The binder covers a mostly helical patch on pyridoxine 5'-phosphate synthase from Terasakiella pusilla, where leucines and a tyrosine lie among polar and charged side chains. Nothing here is measured in a laboratory: every structure and outcome is computed.

Target sequence: MTALSININKIALLRNQRENDVIDLADYAVQALEAGADGITVHPRPDERHVRFDDLSVLAEVIKTYRQKRSVELNVEGYPSEAFLEHVLKIAPDQVTLVPDPPEAKTSEFGWNVAQNAAFLTEVIGRLKAHGCRVSLFLDPDSSQLSPAAEVGADCVELHTGDFAQAYVQGRAQDEVHRYVQVALLARSYGLKVNAGHDLNKSNLKFLTSHIPWLHEVSIGHALIADCLSMGMVNCVRAYKGKMRRSMIQAAKSA

Starting binder: MLKKVNLSPEEVKDIFEMLSLLGGEDISVPDFKGIDVSGFPDHFEKAIRFHVRRTEPEVVREVAEYFRKEGKEELAEVLLEYLEEYLASQ

The predicted pose of the binder on its target:
Amino acid sequence: MTALSININKIALLRNQRENDVIDLADYAVQALEAGADGITVHPRPDERHVRFDDLSVLAEVIKTYRQKRSVELNVEGYPSEAFLEHVLKIAPDQVTLVPDPPEAKTSEFGWNVAQNAAFLTEVIGRLKAHGCRVSLFLDPDSSQLSPAAEVGADCVELHTGDFAQAYVQGRAQDEVHRYVQVALLARSYGLKVNAGHDLNKSNLKFLTSHIPWLHEVSIGHALIADCLSMGMVNCVRAYKGKMRRSMIQAAKSA
Amino acid sequence: MLKKVNLSPEEVKDIFEMLSLLGGEDISVPDFKGIDVSGFPDHFEKAIRFHVRRTEPEVVREVAEYFRKEGKEELAEVLLEYLEEYLASQ
């Protein structure tokens, strides 16, 4: 069954707006895990506008403690600058998701050109895997980067789902999801696990996972955190997990 | 002489299954039936090379011999050509 990872960047953003203890990032991580989330995802940037590098050790301890109850994971995303790698290698999270945006970039809008960065990525991935990290590469939904991703030693690819999310709003999800199905299917030829993230929400998540039942993990941030403002973290995570269970039943009926 | 290979989805599945079985690796092979793969002309050649380079040479030769005994000489030749290509590059 597809794993659900909660991207808590937006909680850390809100926490940073005041120097008080009203918002406890670790407590929200624990709430998500207690509600059935399979992991926590964070993306520390050099400006620390939301998740700070000091949050990593706190969250790693949350994961380590909670892992005594069931299998859960910490995923750290970022551009692999030496500064990023220094923090991440020390923490050794369960998964590292590499993104191509330079540290000074404001947003992550596209996947790696793996072929053009092959030597760099091979070296970085080798270091991360030697420290026990599973490595995921952020890719556009384009089969041309799959062979390069496998050759540099990636364990996973994470497909950028922004175009799918837009198509879903426009009533074109059936056509657009076919592209993701094909890329996700071809990735299996290399033994690559397929993750997905970007603009996923409660509704489009069910559609996506029903069409790609072998999807390894989804990472969901903005829309889930917005839903939490109405529902609270526990109810929200349970709702998302419920959508994923129903999509797996639907995929089994279509098989 | 370099050999161009137009493997069917069934032939690709056979190769991956035998490499997985004899190599001890769990290579998940998707069912490509009903999927249009014509837009990916080089994908399976690259994928087979990728797995050949990561499989013990003697296991690749065992898989090739299996295909010869099954009357699938073309598959055996593909595997041995890709293995030779890799070993020559070491």

Residues numbered above 100 belong to the target, and the rest to the 90-residue binder. At the start, the binder's second helix lays Phe40, His43, Phe44, Ala47, Phe50 and His51 along the patch, largely on target Leu186 and Tyr190, while the preceding loop reaches Gln182 and Leu185.

## Step 1: S28N/F40Y

With S28N/F40Y, the binder's predicted affinity holds about steady. In the loop, Asn28 turns a glancing contact with target Arg188 into a hydrogen bond. Tyr40 keeps the contact Phe40 makes with Leu186 but loses Ser143 and Gln182. Gain and loss may cancel, and the starting design remains the running best.

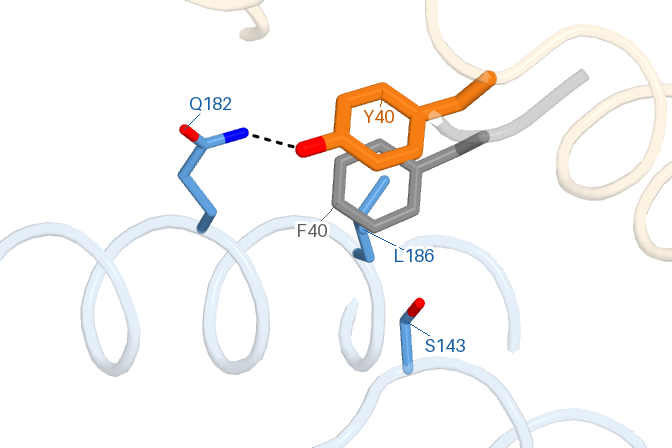
F40Y beside target Ser143, Gln182 and Leu186, with the old side chain gray, the new one orange and target residues blue. Throughout, dashed lines are the polar contacts of just the one model drawn; only those that persist from model to model count as bonds in the text.

## Step 2: D36L/R54Y

The D36L/R54Y variant's predicted grip is far looser than before. Loop residue Asp36 hydrogen-bonds to target Gln182 through its backbone, and Arg54 has no stable contact. The variant cannot be placed reliably. Leucine retains that backbone, so these contacts do not explain the loss.

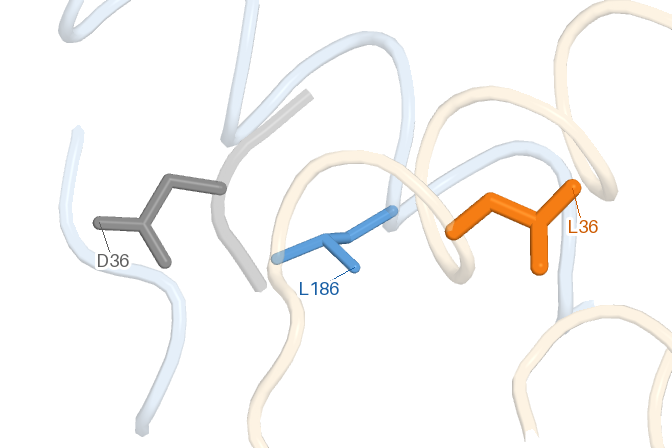
D36L near target Leu186, with the variant overlaid on the earlier pose.

## Step 3: D31W/H43D/R54N

Per the model, D31W/H43D/R54N probably lowers affinity sharply. Asp31 only brushes target Leu185, but His43 rests on Leu186 and Tyr190 and hydrogen-bonds to Ser189 and the Leu186 backbone. No dependable pose emerges. A short, charged aspartate plausibly suits that partly nonpolar site poorly, though it is not tested alone.

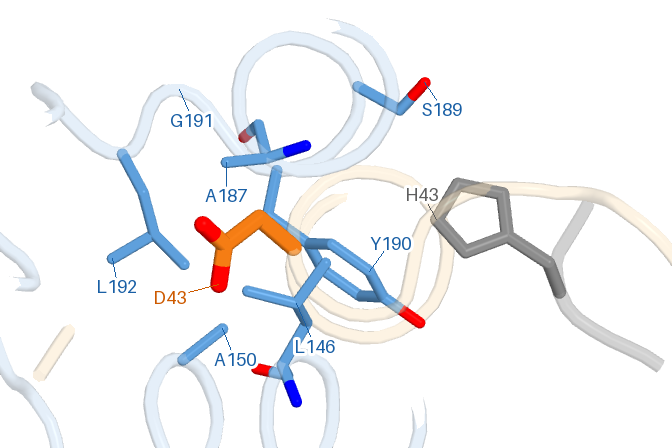
H43D overlaid on the earlier pose, amid target residues including Leu146, Ser189 and Tyr190.

## Step 4: D31E/F40L/R53L

Computed for D31E/F40L/R53L: much weaker binding. Besides lengthening the peripheral Asp31, the mutations remove the Phe40 ring from target Ser143, Gln182 and Leu186, and the charge with which Arg53 pairs with Glu151. Either loss could matter, and the variant's position is too uncertain to tell.

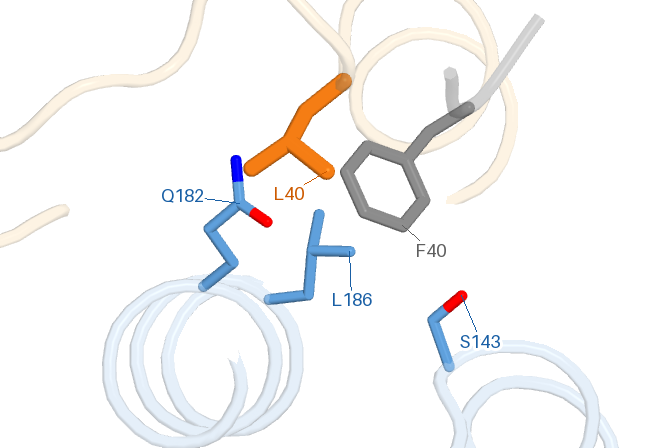
F40L with target Ser143, Gln182 and Leu186.

## Step 5: K46N/F50L

Carrying K46N/F50L, the binder is predicted to bind less well than the running best. Lys46 merely skims target Ser147 and Tyr190, whereas Phe50 lies against Ala150, Glu151 and Tyr190. Leucine may cover that surface less fully, but the new contacts are unresolved.

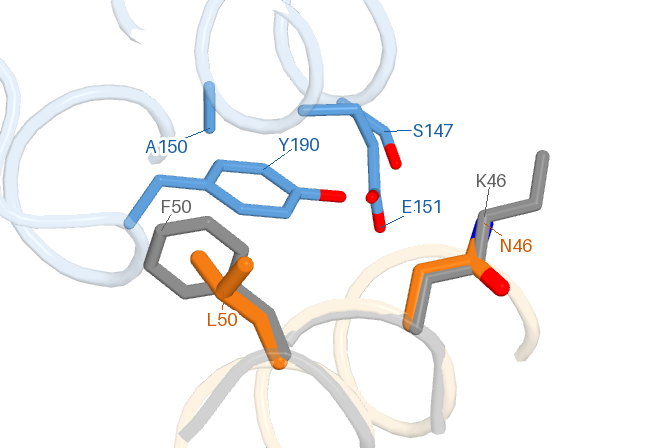
F50L and K46N with target Ser147, Ala150, Glu151 and Tyr190.

## Step 6: F40W/K46H

If F40W/K46H is tested, it should come out far behind the running best. The model finds no convincing arrangement. Tryptophan may be too bulky where Phe40 meets target Leu186, a site that accepts tyrosine in step 1, although the change at the marginal Lys46 could contribute.

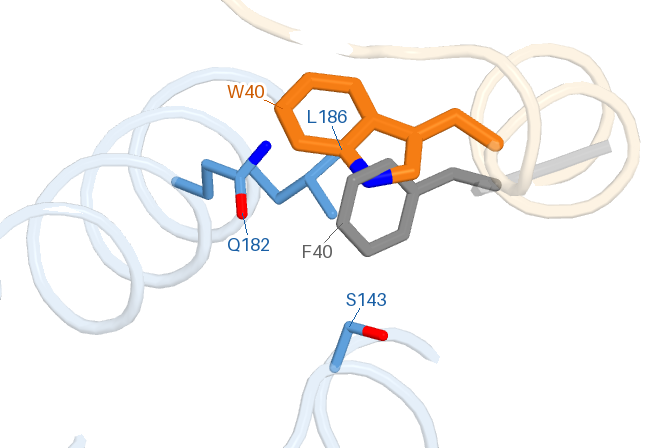
F40W with target Ser143, Gln182 and Leu186.

## Step 7: F50N/R54L

With F50N/R54L, predicted affinity falls steeply, and the docking becomes uncertain. Arg54 has no lasting contact to lose, but a small polar amide replaces the Phe50 ring on target Ala150 and Tyr190. As in step 5, a need for that ring is suggested but not isolated.

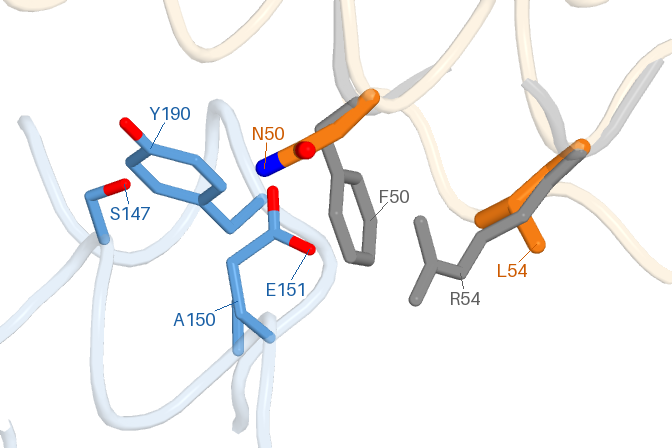
F50N and R54L overlaid on the earlier pose, with target Ser147, Ala150, Glu151 and Tyr190.

## Step 8: S28E/P41I/V52I

The S28E/P41I/V52I variant's modelled grip is tighter than before. Ser28 grazes target Arg188, yet neither Glu28 nor the new isoleucines in the second helix touch the target consistently. The pose shifts: binder Phe16 gains Leu185 and Arg188, and Leu19 gains Ser189, while Ile35 leaves Leu185 and His43 loses its hydrogen bonds. The benefit may be indirect, perhaps through the helix's shape. This variant becomes the running best.

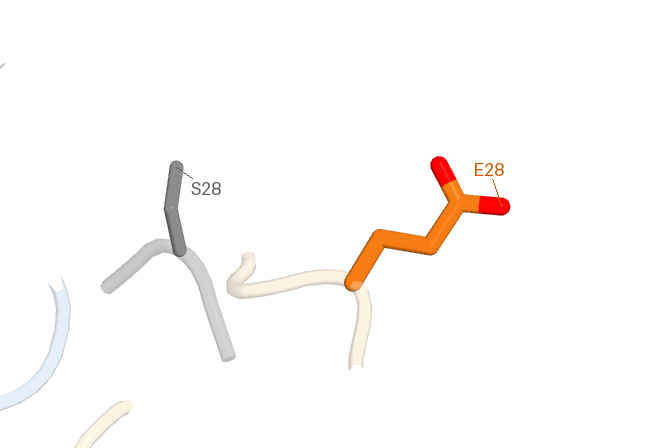
S28E, with the old binder overlaid on the new pose and no target residue near enough to draw.

## Step 9: F44H

Per the model, F44H probably lowers affinity greatly. Phe44, in the middle of the binding helix, now sits against target Ser189, and with histidine no reliable pose remains. The mutation is made alone, and the result suggests that a smaller, polar ring cannot replace this hydrophobic one.

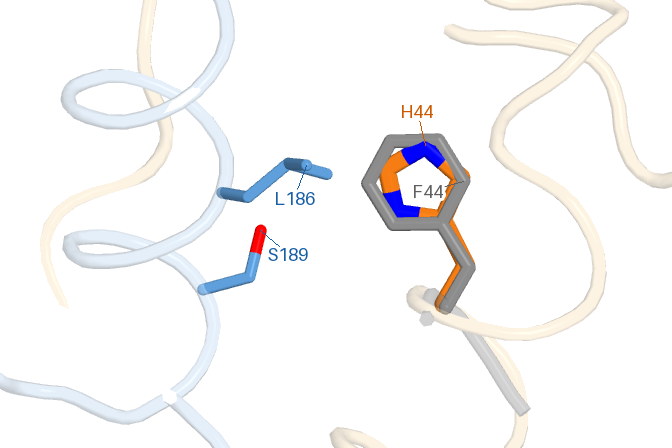
F44H with target Leu186 and Ser189.

## Step 10: H51R

Computed for H51R: essentially unaltered binding. His51 hydrogen-bonds to the backbone of target Ser189 and leans on Tyr190, whereas Arg51 only brushes Ser189. Elsewhere, binder Glu28 pairs with Arg188 and the Asp36 backbone bonds to His178, while Phe16 and Leu19 lose contacts. The His51 interactions thus appear replaceable, but the mutation is not kept.

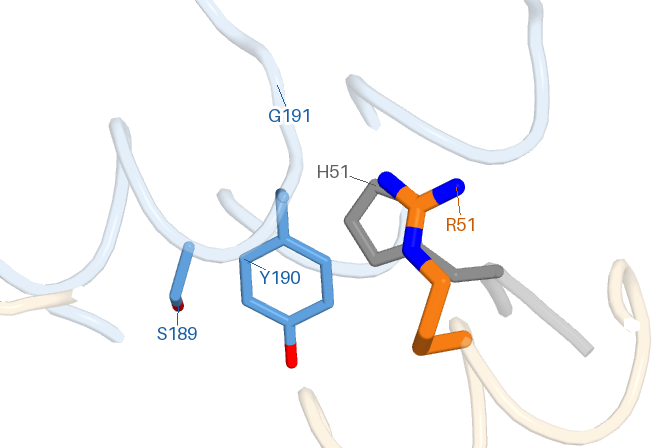
H51R with target Ser189, Tyr190 and Gly191.

## Step 11: R54K

Carrying R54K, the binder improves on the running best in predicted binding. Arg54 by now forms a salt bridge with target Glu151, which Lys54 gives up. The pose shifts, so that Glu28 pairs with Arg188, Ile35 returns to Leu185 and the Asp36 backbone reaches His178, at the expense of Phe16 and Leu19 contacts. Similar rearrangements bring no gain in step 10, so the cause is unclear. R54K is carried forward.

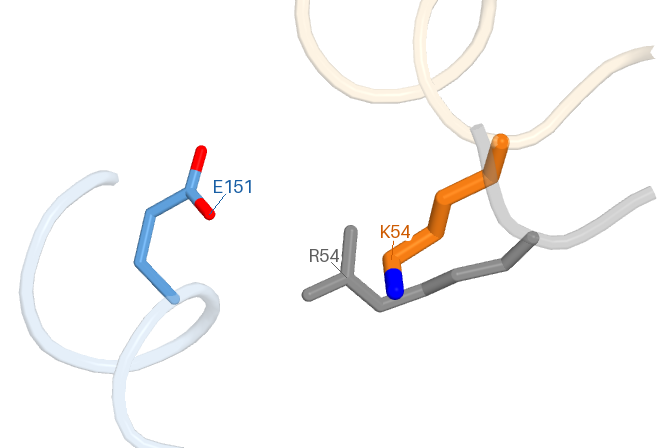
R54K with target Glu151.

## Step 12: V37S/F44L/H51Y

If V37S/F44L/H51Y is tested, it should finish well behind the running best. Val37 is only lightly in touch with target Gln182 and Leu185, Phe44 spans Leu185, Leu186 and Ser189, and His51 engages Ser189 and Tyr190. The variant has no trustworthy pose. Steps 9 and 10 make loss of the Phe44 ring the leading suspect, without clearing the other mutations.

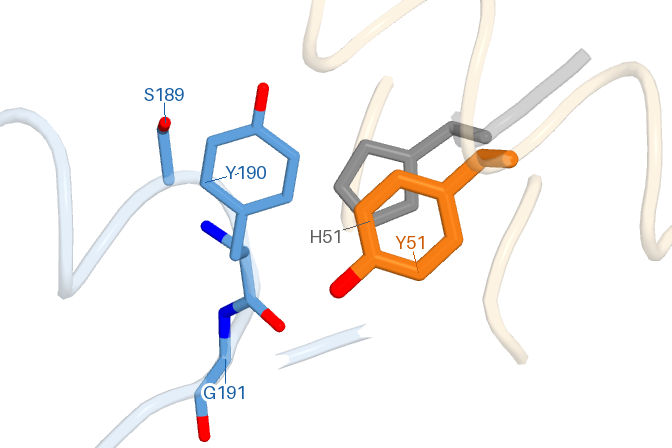
H51Y with target Ser189, Tyr190 and Gly191.

## Step 13: I27M/D36N

With I27M/D36N, predicted affinity rises. Ile27 makes no regular contact, but the longer, flexible Met27 reaches target Ser189 and Gly191. Asn36 loses the backbone hydrogen bonds to His178 and Gln182. Along the same loop, Pro30 settles on Leu185 and Arg188, Phe32 moves from Leu185 to Ser189, and the Glu28 salt bridge disappears. The new packing seems to outweigh the lost polar contacts, and both mutations join the running best.

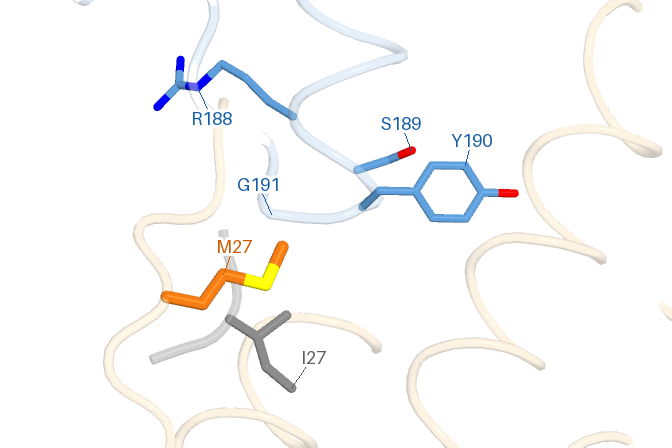
I27M with target Arg188, Ser189, Tyr190 and Gly191, the old binder overlaid on the new pose.

## Step 14: M27I/H43E/Y66E

The M27I/H43E/Y66E variant's computed grip is looser than before. Restoring Ile27 forfeits the contacts with target Ser189 and Gly191. Glu43 touches Ser143 and Leu186, but lacks the hydrogen bonds His43 has regained and its packing with Leu146 and Tyr190. Position 66, in the third helix, stays off the interface. The losses at 27 and 43 could each contribute.

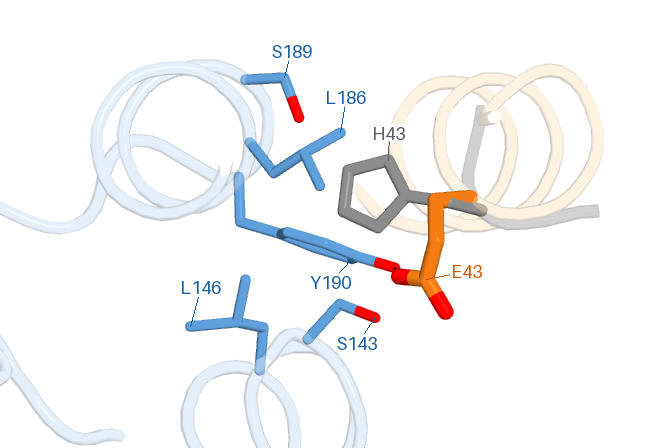
H43E with target Ser143, Leu146, Leu186, Ser189 and Tyr190.

## Step 15: F32N/H51Q

Per the model, F32N/H51Q probably lowers affinity substantially. Asn32 loses the Phe32 contact with target Ser189, and Gln51 only grazes Tyr190, without the bond to the Ser189 backbone. Met27 also disengages and His43 loses its bond to Leu186, which new contacts from Phe16, Leu19 and Pro30 apparently fail to offset. Since position 51 tolerates arginine, Phe32 may be the greater loss, perhaps as a support for the loop.

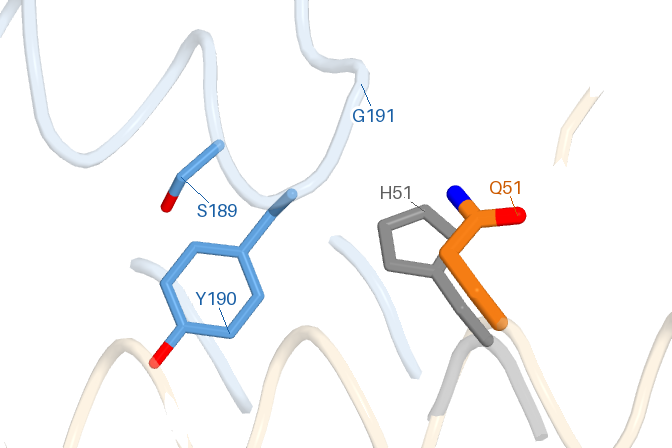
H51Q with target Ser189, Tyr190 and Gly191.

## The final design and its interface

The best design is that of step 13, combining I27M/S28E/D36N/P41I/V52I/R54K. It is predicted to bind far better than the start, with a confidently modelled interface.

Final binder: MLKKVNLSPEEVKDIFEMLSLLGGEDMEVPDFKGINVSGFIDHFEKAIRFHIRKTEPEVVREVAEYFRKEGKEELAEVLLEYLEEYLASQ

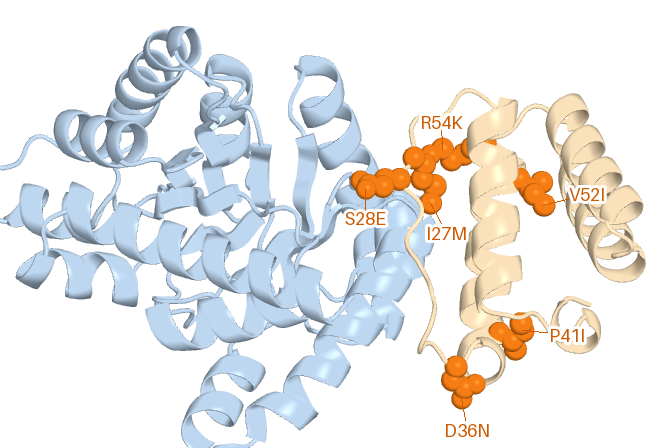
The final complex, with the target pale blue, the binder pale orange and side chains that differ from the start as orange spheres.

The predictions favor a row of aromatic rings over target Leu186, Ser189 and Tyr190. The clearest case is binder Phe44, with support for Phe40 and Phe50 coming only from combined mutations. His43 supplies both packing and hydrogen bonds, and the small Ala47 sits against Ser189 and Tyr190. His51 bonds to the Ser189 backbone but appears less essential. Arg53 provides a positive charge for Glu151, while lysine is preferred to arginine at 54 despite the lost salt bridge.

In the loop, the predictions favor nonpolar cover from Met27, Pro30, Phe32 and Ile35 across the target surface from Gln182 to Gly191. Histidine at 44 is to be avoided. Less certainly, so are acids at 43, leucine at 40, 44, 50 or 53, tryptophan at 40, and asparagine at 32 or 50.